# Side-chain replacements in a minibinder against a *Desulfoluna* universal stress protein

The target is a nucleotide-binding universal stress protein of the UspA family, from *Desulfoluna*.

Target sequence: MNNPKVLWPTDFSRRAEKALPYIATLIREKKADVHILYVIPDIARHEPWYGEYDKQHVKRLTKREEESAAKRLNQLCNKYLDGCALFTRHTAVGEPADEILKLIDKEGMDMVVMAGHEPHIPDIGEPTLEKVKRMASVPVEVIST

Starting binder sequence: PPPRPLTPAERRDVEQLRSNARSNFSRLAEDVEEEGGDNISEVDRELLAFLARLISKLAARLQ

Backbone model:
């Protein structure tokens, strides 16, 4: 019997934290193999706009955001779980919906869990949640906020 | 000499890049506030300054 592979894409916002109790239930009750994805929006495109040294700033920003994400995850896991030993962590630089969809296929996810968000900054295109719901090859569970 | 006008596709890419840079700036600023309060590190200050300059450059290119 295989444990379900569950993808939790999160920005560790207070709204995203509302999915964590549901994730904890999946771990306790179904022994879910939980994968966390943290997406850093891509700022490396169009390199002619900002030179070579800007690539080093991008690398440092990525490391800095990974450190912050790890710290926030540990704090939340201690609150709801006995630590984060069962989570697999992923970081990506790119467009959130695209990176989520890529990871589903790459790791063979069985489902995705996302918190519902109302955007307060207008998107140029389709919101991340709506694109993932439309294009994912697996069920997407949306936790109400 | 003034740079050439952006094509519509290039304009969309620059707008998306500015949006991405603003998101990165906001997230880092929130992390700094939650982790350090009044003690901002030299690295964090430099990263915030980098993002602010990038946002400004992209805004100027869109005009």

All structures and effects described here come from comparing computed models of the complex, and none has been measured.

## The binder's first helix and positions beyond it

Design 1 makes the binder replacements E15Q, S19R and N20D. In the starting complex, E15 rests against target I124 and S19 has no consistent partner. N20 lies against target P41 and hydrogen-bonds to target E95 and the backbone of D42. Predicted binding is greatly reduced, and the model cannot place the binder reliably. In this sequence context, an aspartate may be a poor substitute for an amide that can donate hydrogen bonds, although the replacements cannot be judged separately.

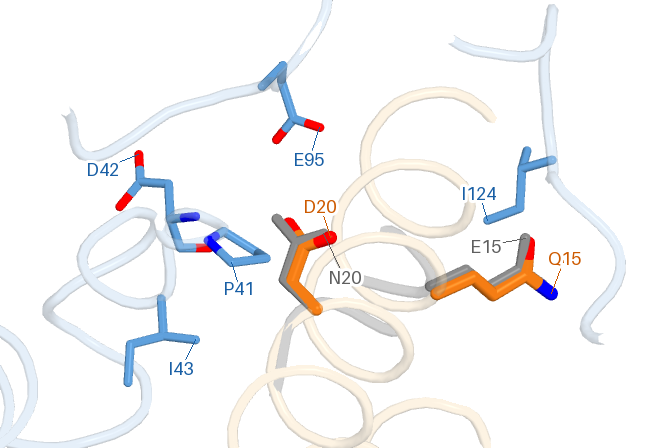
N20D and E15Q overlaid on the parent pose near target P41, D42, E95 and I124, with old side chains gray, new ones orange and target residues blue. Each close-up shows one of several predicted models, with close polar atoms joined by dashes; the text goes by what most predictions agree on, which may be fewer bonds.

Design 2 combines R27E, L28N and E35M. Binder R27 hydrogen-bonds to target Y38 and the D11 backbone and also contacts E65. Binder L28 leans on target R64, while E35 forms a salt bridge with that arginine and touches target K71. The combination is computed to be strongly unfavorable, with no dependable binding mode. A new negative charge near target D11 and E65, together with lost packing and charge pairing at R64, could account for this.

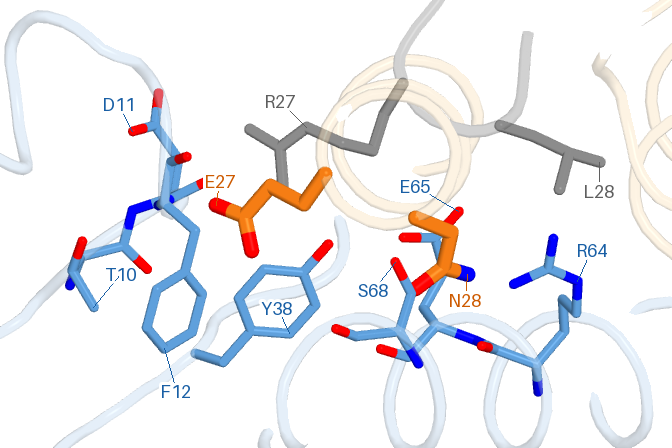
R27E and L28N overlaid on the parent pose, with target D11, Y38, R64 and E65.

Design 3 carries only V14G, at a binder valine that sits against target W49. It is expected to be a much weaker binder, and its position on the target becomes uncertain. Glycine offers the tryptophan ring no side chain and also tends to destabilize helices, so either effect may be responsible.

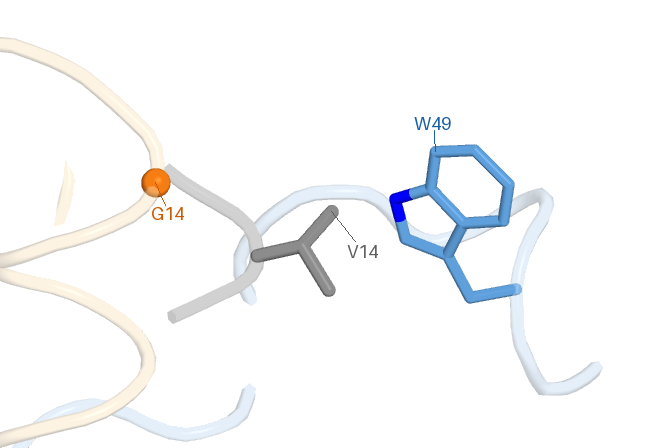
V14G overlaid on the parent pose beside target W49.

Design 4 pairs E15Q, at the contact with target I124, with L58V, at a second-helix position that has no regular target partner. The pair is predicted to diminish binding sharply, leaving no well-defined complex. The contacts do not explain this. Valine is less suited to helices than leucine and might disturb the binder's own fold.

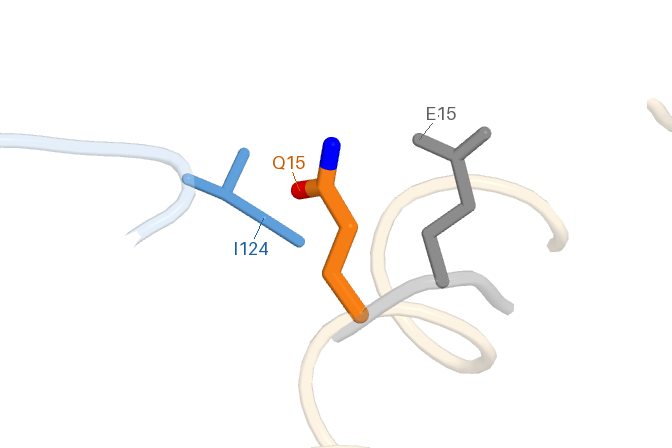
E15Q overlaid on the parent pose beside target I124.

In design 5, E15Q accompanies D38G, which alters a binder loop residue with no persistent target contact. Predicted binding is improved, and this design becomes the parent sequence. Q15 only grazes target I124 and G38 still has no partner, but binder D31 gains a salt bridge with target R64. A more flexible loop may let the helices settle differently, though neither replacement has been tested alone.

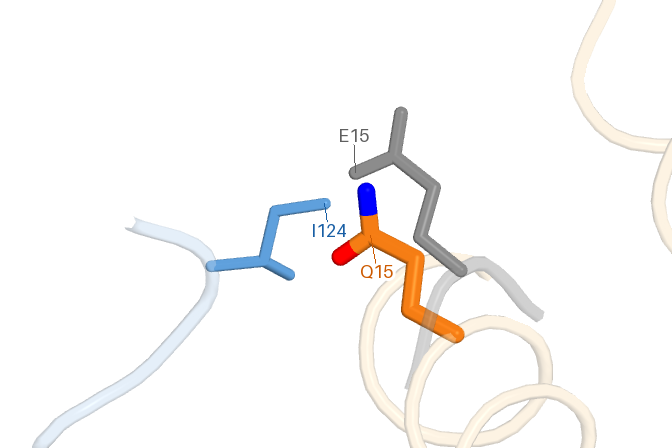
E15Q beside target I124.

## The nonpolar face from target I43 to L61

Design 6 introduces L54A in the binder's second helix, where the parent leucine makes only light contact with target W49 and Y50. The replacement is computed to be very unfavorable, and no reliable placement is found. Such marginal contacts hardly explain the size of the effect, so the leucine may also support the packing between the binder's helices.

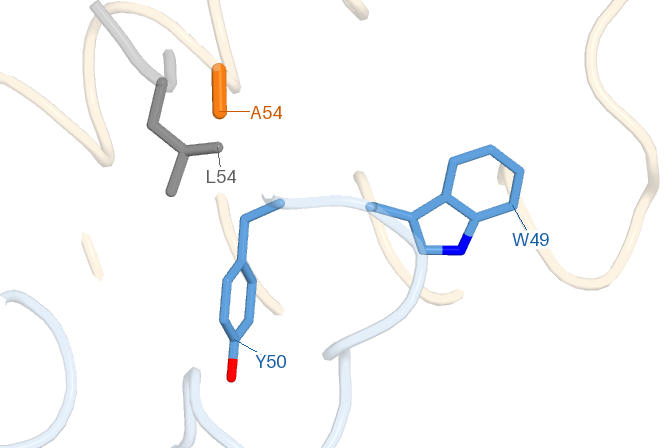
L54A overlaid on the parent pose near target W49 and Y50.

The single replacement in design 7 is F50H. The parent phenylalanine lies across target D54, H57 and V58, along one helix. Predicted binding is severely reduced, and the complex is no longer modelled with confidence. Histidine keeps a ring but is smaller and more polar, which probably makes it a poor cover for a surface that includes V58.

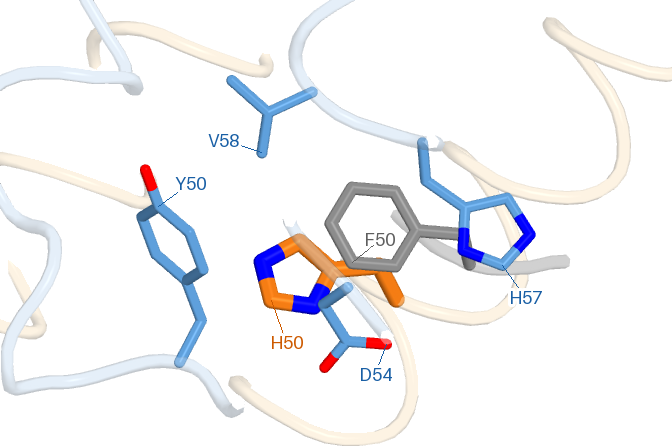
F50H overlaid on the parent pose, with target Y50, D54, H57 and V58.

Design 8 enlarges a first-helix residue through A21I, where the alanine just brushes target I43. A far weaker binder is expected, and its docking is unresolved. The likely reading is that there is too little room for a bulky, branched side chain, even beside a hydrophobic target residue.

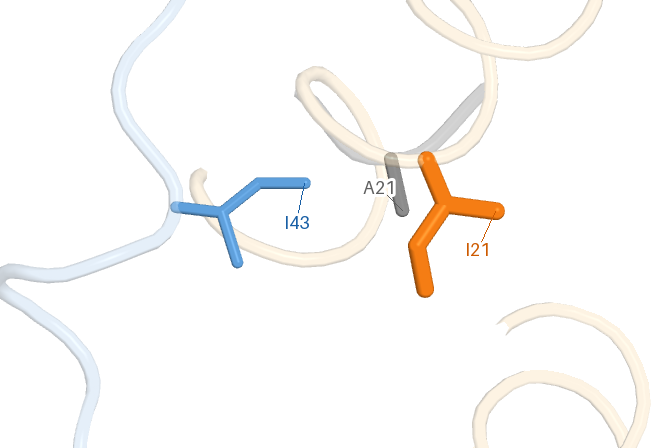
A21I overlaid on the parent pose beside target I43.

Design 9 contains L47I, L51Q and R53V, all in the second helix. Binder L47 nestles among target H57, R60, L61 and R64, L51 also meets L61, and R53 skims H57. Together the replacements are predicted to diminish binding greatly, and the binder loses its defined placement. Reshaping one leucine and making the other polar may spoil the fit around L61, but the share of each replacement is unknown.

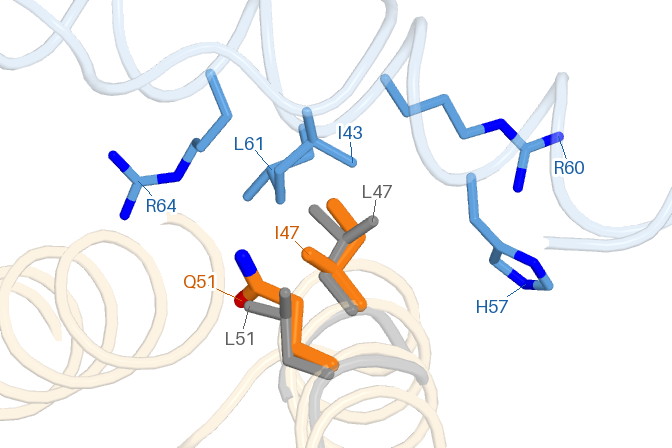
L47I and L51Q overlaid on the parent pose, with target H57, R60, L61 and R64.

## Polar contacts at target R64, R72 and E95

Design 10 converts acids to amides with D31N and D44N. Binder D31 forms salt bridges with target R64 and R72 and a hydrogen bond with S68, while lying near the like-charged target E65. Binder D44 also pairs with R64. The change is computed to be highly unfavorable, and the model gives no trustworthy arrangement. Because asparagine nearly preserves the shape of aspartate, the loss of charge opposite the arginines is the likeliest cause.

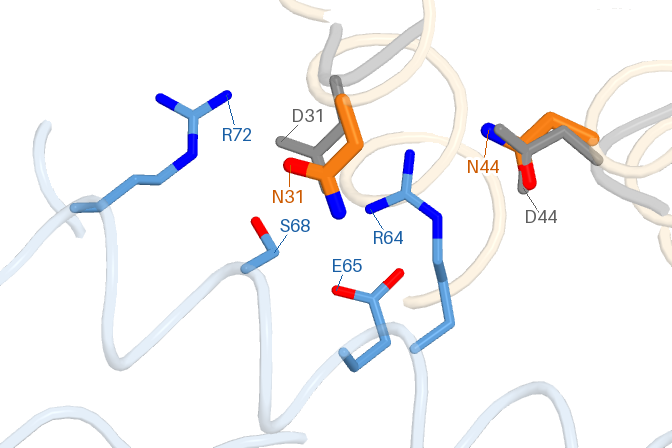
D31N and D44N overlaid on the parent pose, with target R64, E65, S68 and R72.

Design 11 tests E30Y, at a binder glutamate that only just reaches target R72. Predicted binding is essentially unchanged, and the parent sequence is retained. The tyrosine lies against R72 and hydrogen-bonds to target R14. Elsewhere, binder D31 and E35 add contacts with target S68, and binder F50 reaches target I43, but the salt bridge from D31 to target R64 disappears. These gains and losses may cancel.

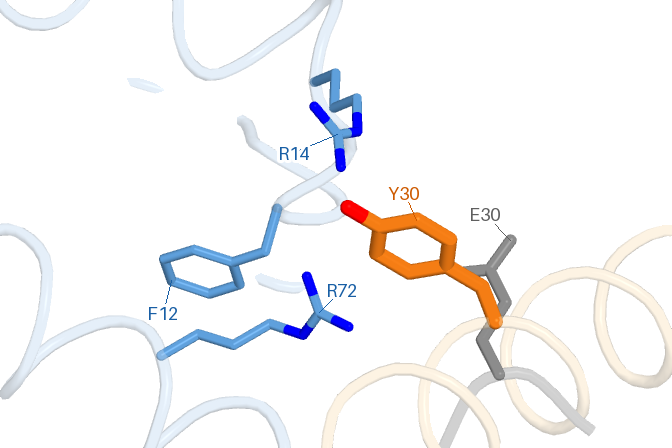
E30Y with target F12, R14 and R72.

Design 12 brings together Q16D, L17Q and D44Y. Binder Q16 contacts target H46 and hydrogen-bonds to E95, L17 fits against target I43, H46 and W49, and D44 pairs with target R64. This is expected to be a much weaker binder, with no settled position on the target. Each replacement is a plausible cause: an acid faces E95, a polar amide enters a largely nonpolar patch, and R64 loses a charged partner.

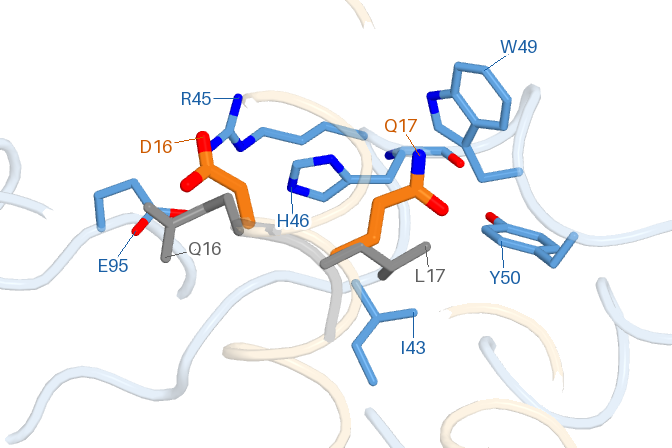
L17Q and Q16D overlaid on the parent pose, with target I43, H46, W49 and E95.

## The target's P41 and I124 loops

Design 13 applies Q16H, S19R and N20D. In the parent, binder Q16 engages target H46 and E95, and S19 has no stable partner. N20 touches target P41 and hydrogen-bonds to E95 and the D42 backbone. The set is predicted to boost binding, and the design becomes the parent sequence.

H16 and R19 both settle against target I124, with H16 also hydrogen-bonding to its backbone, while D20 keeps only the P41 contact. Binder N24 trades its hydrogen bond with the P41 backbone for one with target E65, and binder R27 gains a salt bridge to E65. Closer engagement of I124 and E65 may outweigh the lost bonds. S19R and N20D also appear in design 1, which lacks Q16H and D38G, so their effect evidently depends on the surrounding sequence.

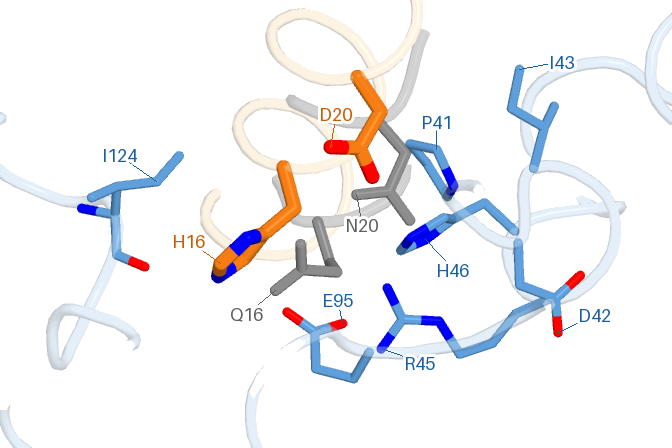
N20D and Q16H with target P41, D42, H46, E95 and I124.

Design 14 makes the replacement N24S, where the binder asparagine contacts target L61 and E65 and hydrogen-bonds to the latter. It is computed to be favorable and is carried forward as the parent sequence. Serine preserves the hydrogen bond to E65 without the other contacts, and binder L47 gains contact with target H57. The smaller side chain may allow the helices to seat more closely.

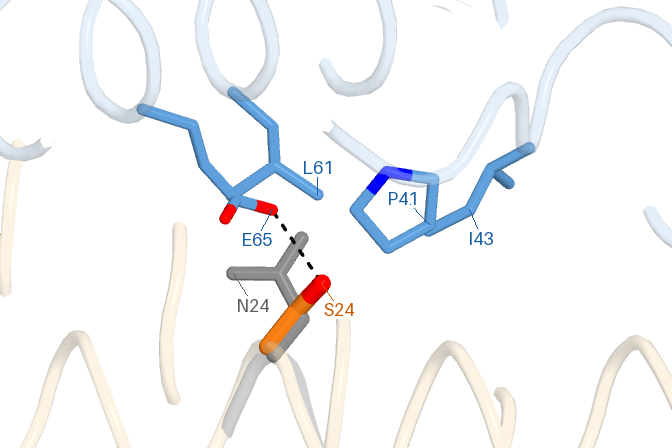
N24S with target P41, I43, L61 and E65.

Design 15 introduces Q15V, at a binder glutamine that now rests on target D123. Predicted binding stays about the same, so the parent keeps Q15. Valine touches both D123 and I124, binder R11 forms a salt bridge with D123, and binder R12 reaches I124. The added contacts bring no clear benefit, perhaps because they lie at the edge of the interface.

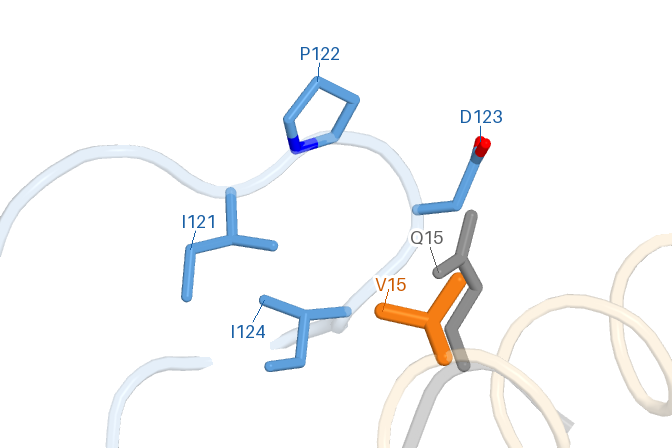
Q15V beside target I121, P122, D123 and I124.

## The target surface from H57 to R72

Design 16 carries L47F, at the binder leucine surrounded by target H57, R60, L61 and R64. The replacement is predicted to diminish binding substantially. Phenylalanine contacts the same residues, and binder R12 gains contact with target I124, but target R64 loses both its packing with binder L28 and its salt bridge with binder E35. The larger ring probably crowds R64 away from these partners.

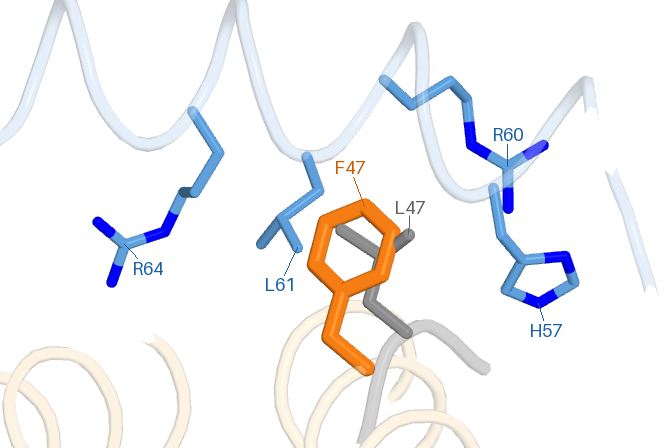
L47F among target H57, R60, L61 and R64.

In design 17, D31Q replaces the binder aspartate that bridges target R64 and R72 and hydrogen-bonds to S68. A weaker binder is expected. Glutamine merely rests against S68, with neither the salt bridges nor the hydrogen bond. This single replacement agrees with design 10 in suggesting that a neutral amide cannot stand in for the acid here.

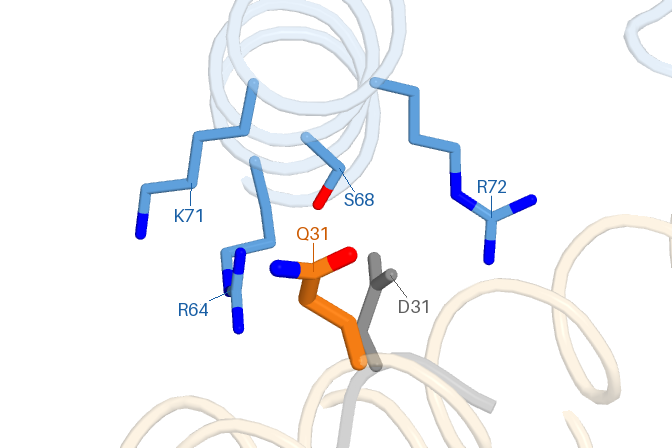
D31Q with target R64, S68, K71 and R72.

Design 18 tests R27V. The parent arginine lies against target Y38, hydrogen-bonds to it and forms a salt bridge with target E65, while its backbone hydrogen-bonds to target R72. Predicted binding shows no appreciable change, and the parent sequence stands. Only the backbone hydrogen bond remains at this position, and binder L47 loses contact with target H57. The arginine's side-chain interactions therefore seem to add little overall, possibly because they compete with water.

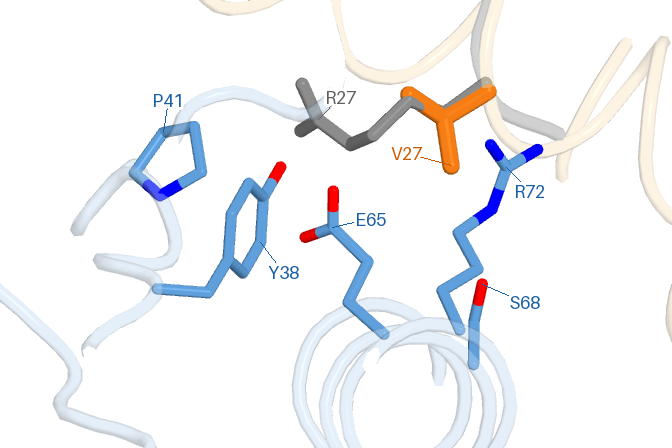
R27V with target Y38, P41, E65, S68 and R72.

## The complex as a whole

The best sequence overall is design 14, which carries E15Q, Q16H, S19R, N20D, N24S and D38G. Its interface is modelled with confidence, and it is expected to be a much stronger binder than the starting design.

Final binder sequence: PPPRPLTPAERRDVQHLRRDARSSFSRLAEDVEEEGGGNISEVDRELLAFLARLISKLAARLQ

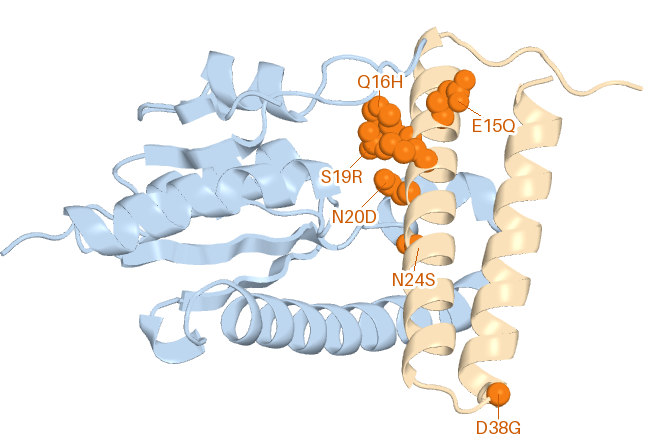
The final complex, with the target pale blue, the binder pale orange and side chains that differ from the start as orange spheres.

## What the target asks of a binder

The predictions favor nonpolar side chains of well-matched size along the target's helical face. Binder V14 and L17 cover target W49, with L17 also reaching I43 and H46. F50 covers target H57 and V58, and L47 and L51 meet target L61. Single replacements support keeping V14, L47, F50 and L54, along with a small residue at position 21. The evidence for L17 and L51 comes only from combined replacements.

Opposite target R64 and R72, the models favor acids, most clearly D31, with E35 and D44 supported only in combinations. They also favor a small hydrogen-bonding residue at position 24, facing target E65. H16 and R19 against target I124 are favored as a set with D20, in a sequence that already holds Q15 and G38.

Positions 15, 27 and 30 appear more tolerant, accepting valine, valine and tyrosine respectively without predicted gain. The changes to avoid, by these predictions, are neutralizing the acids around target R64, adding bulk at binder positions 21 or 47, shortening V14 or L54, and making the nonpolar face more polar.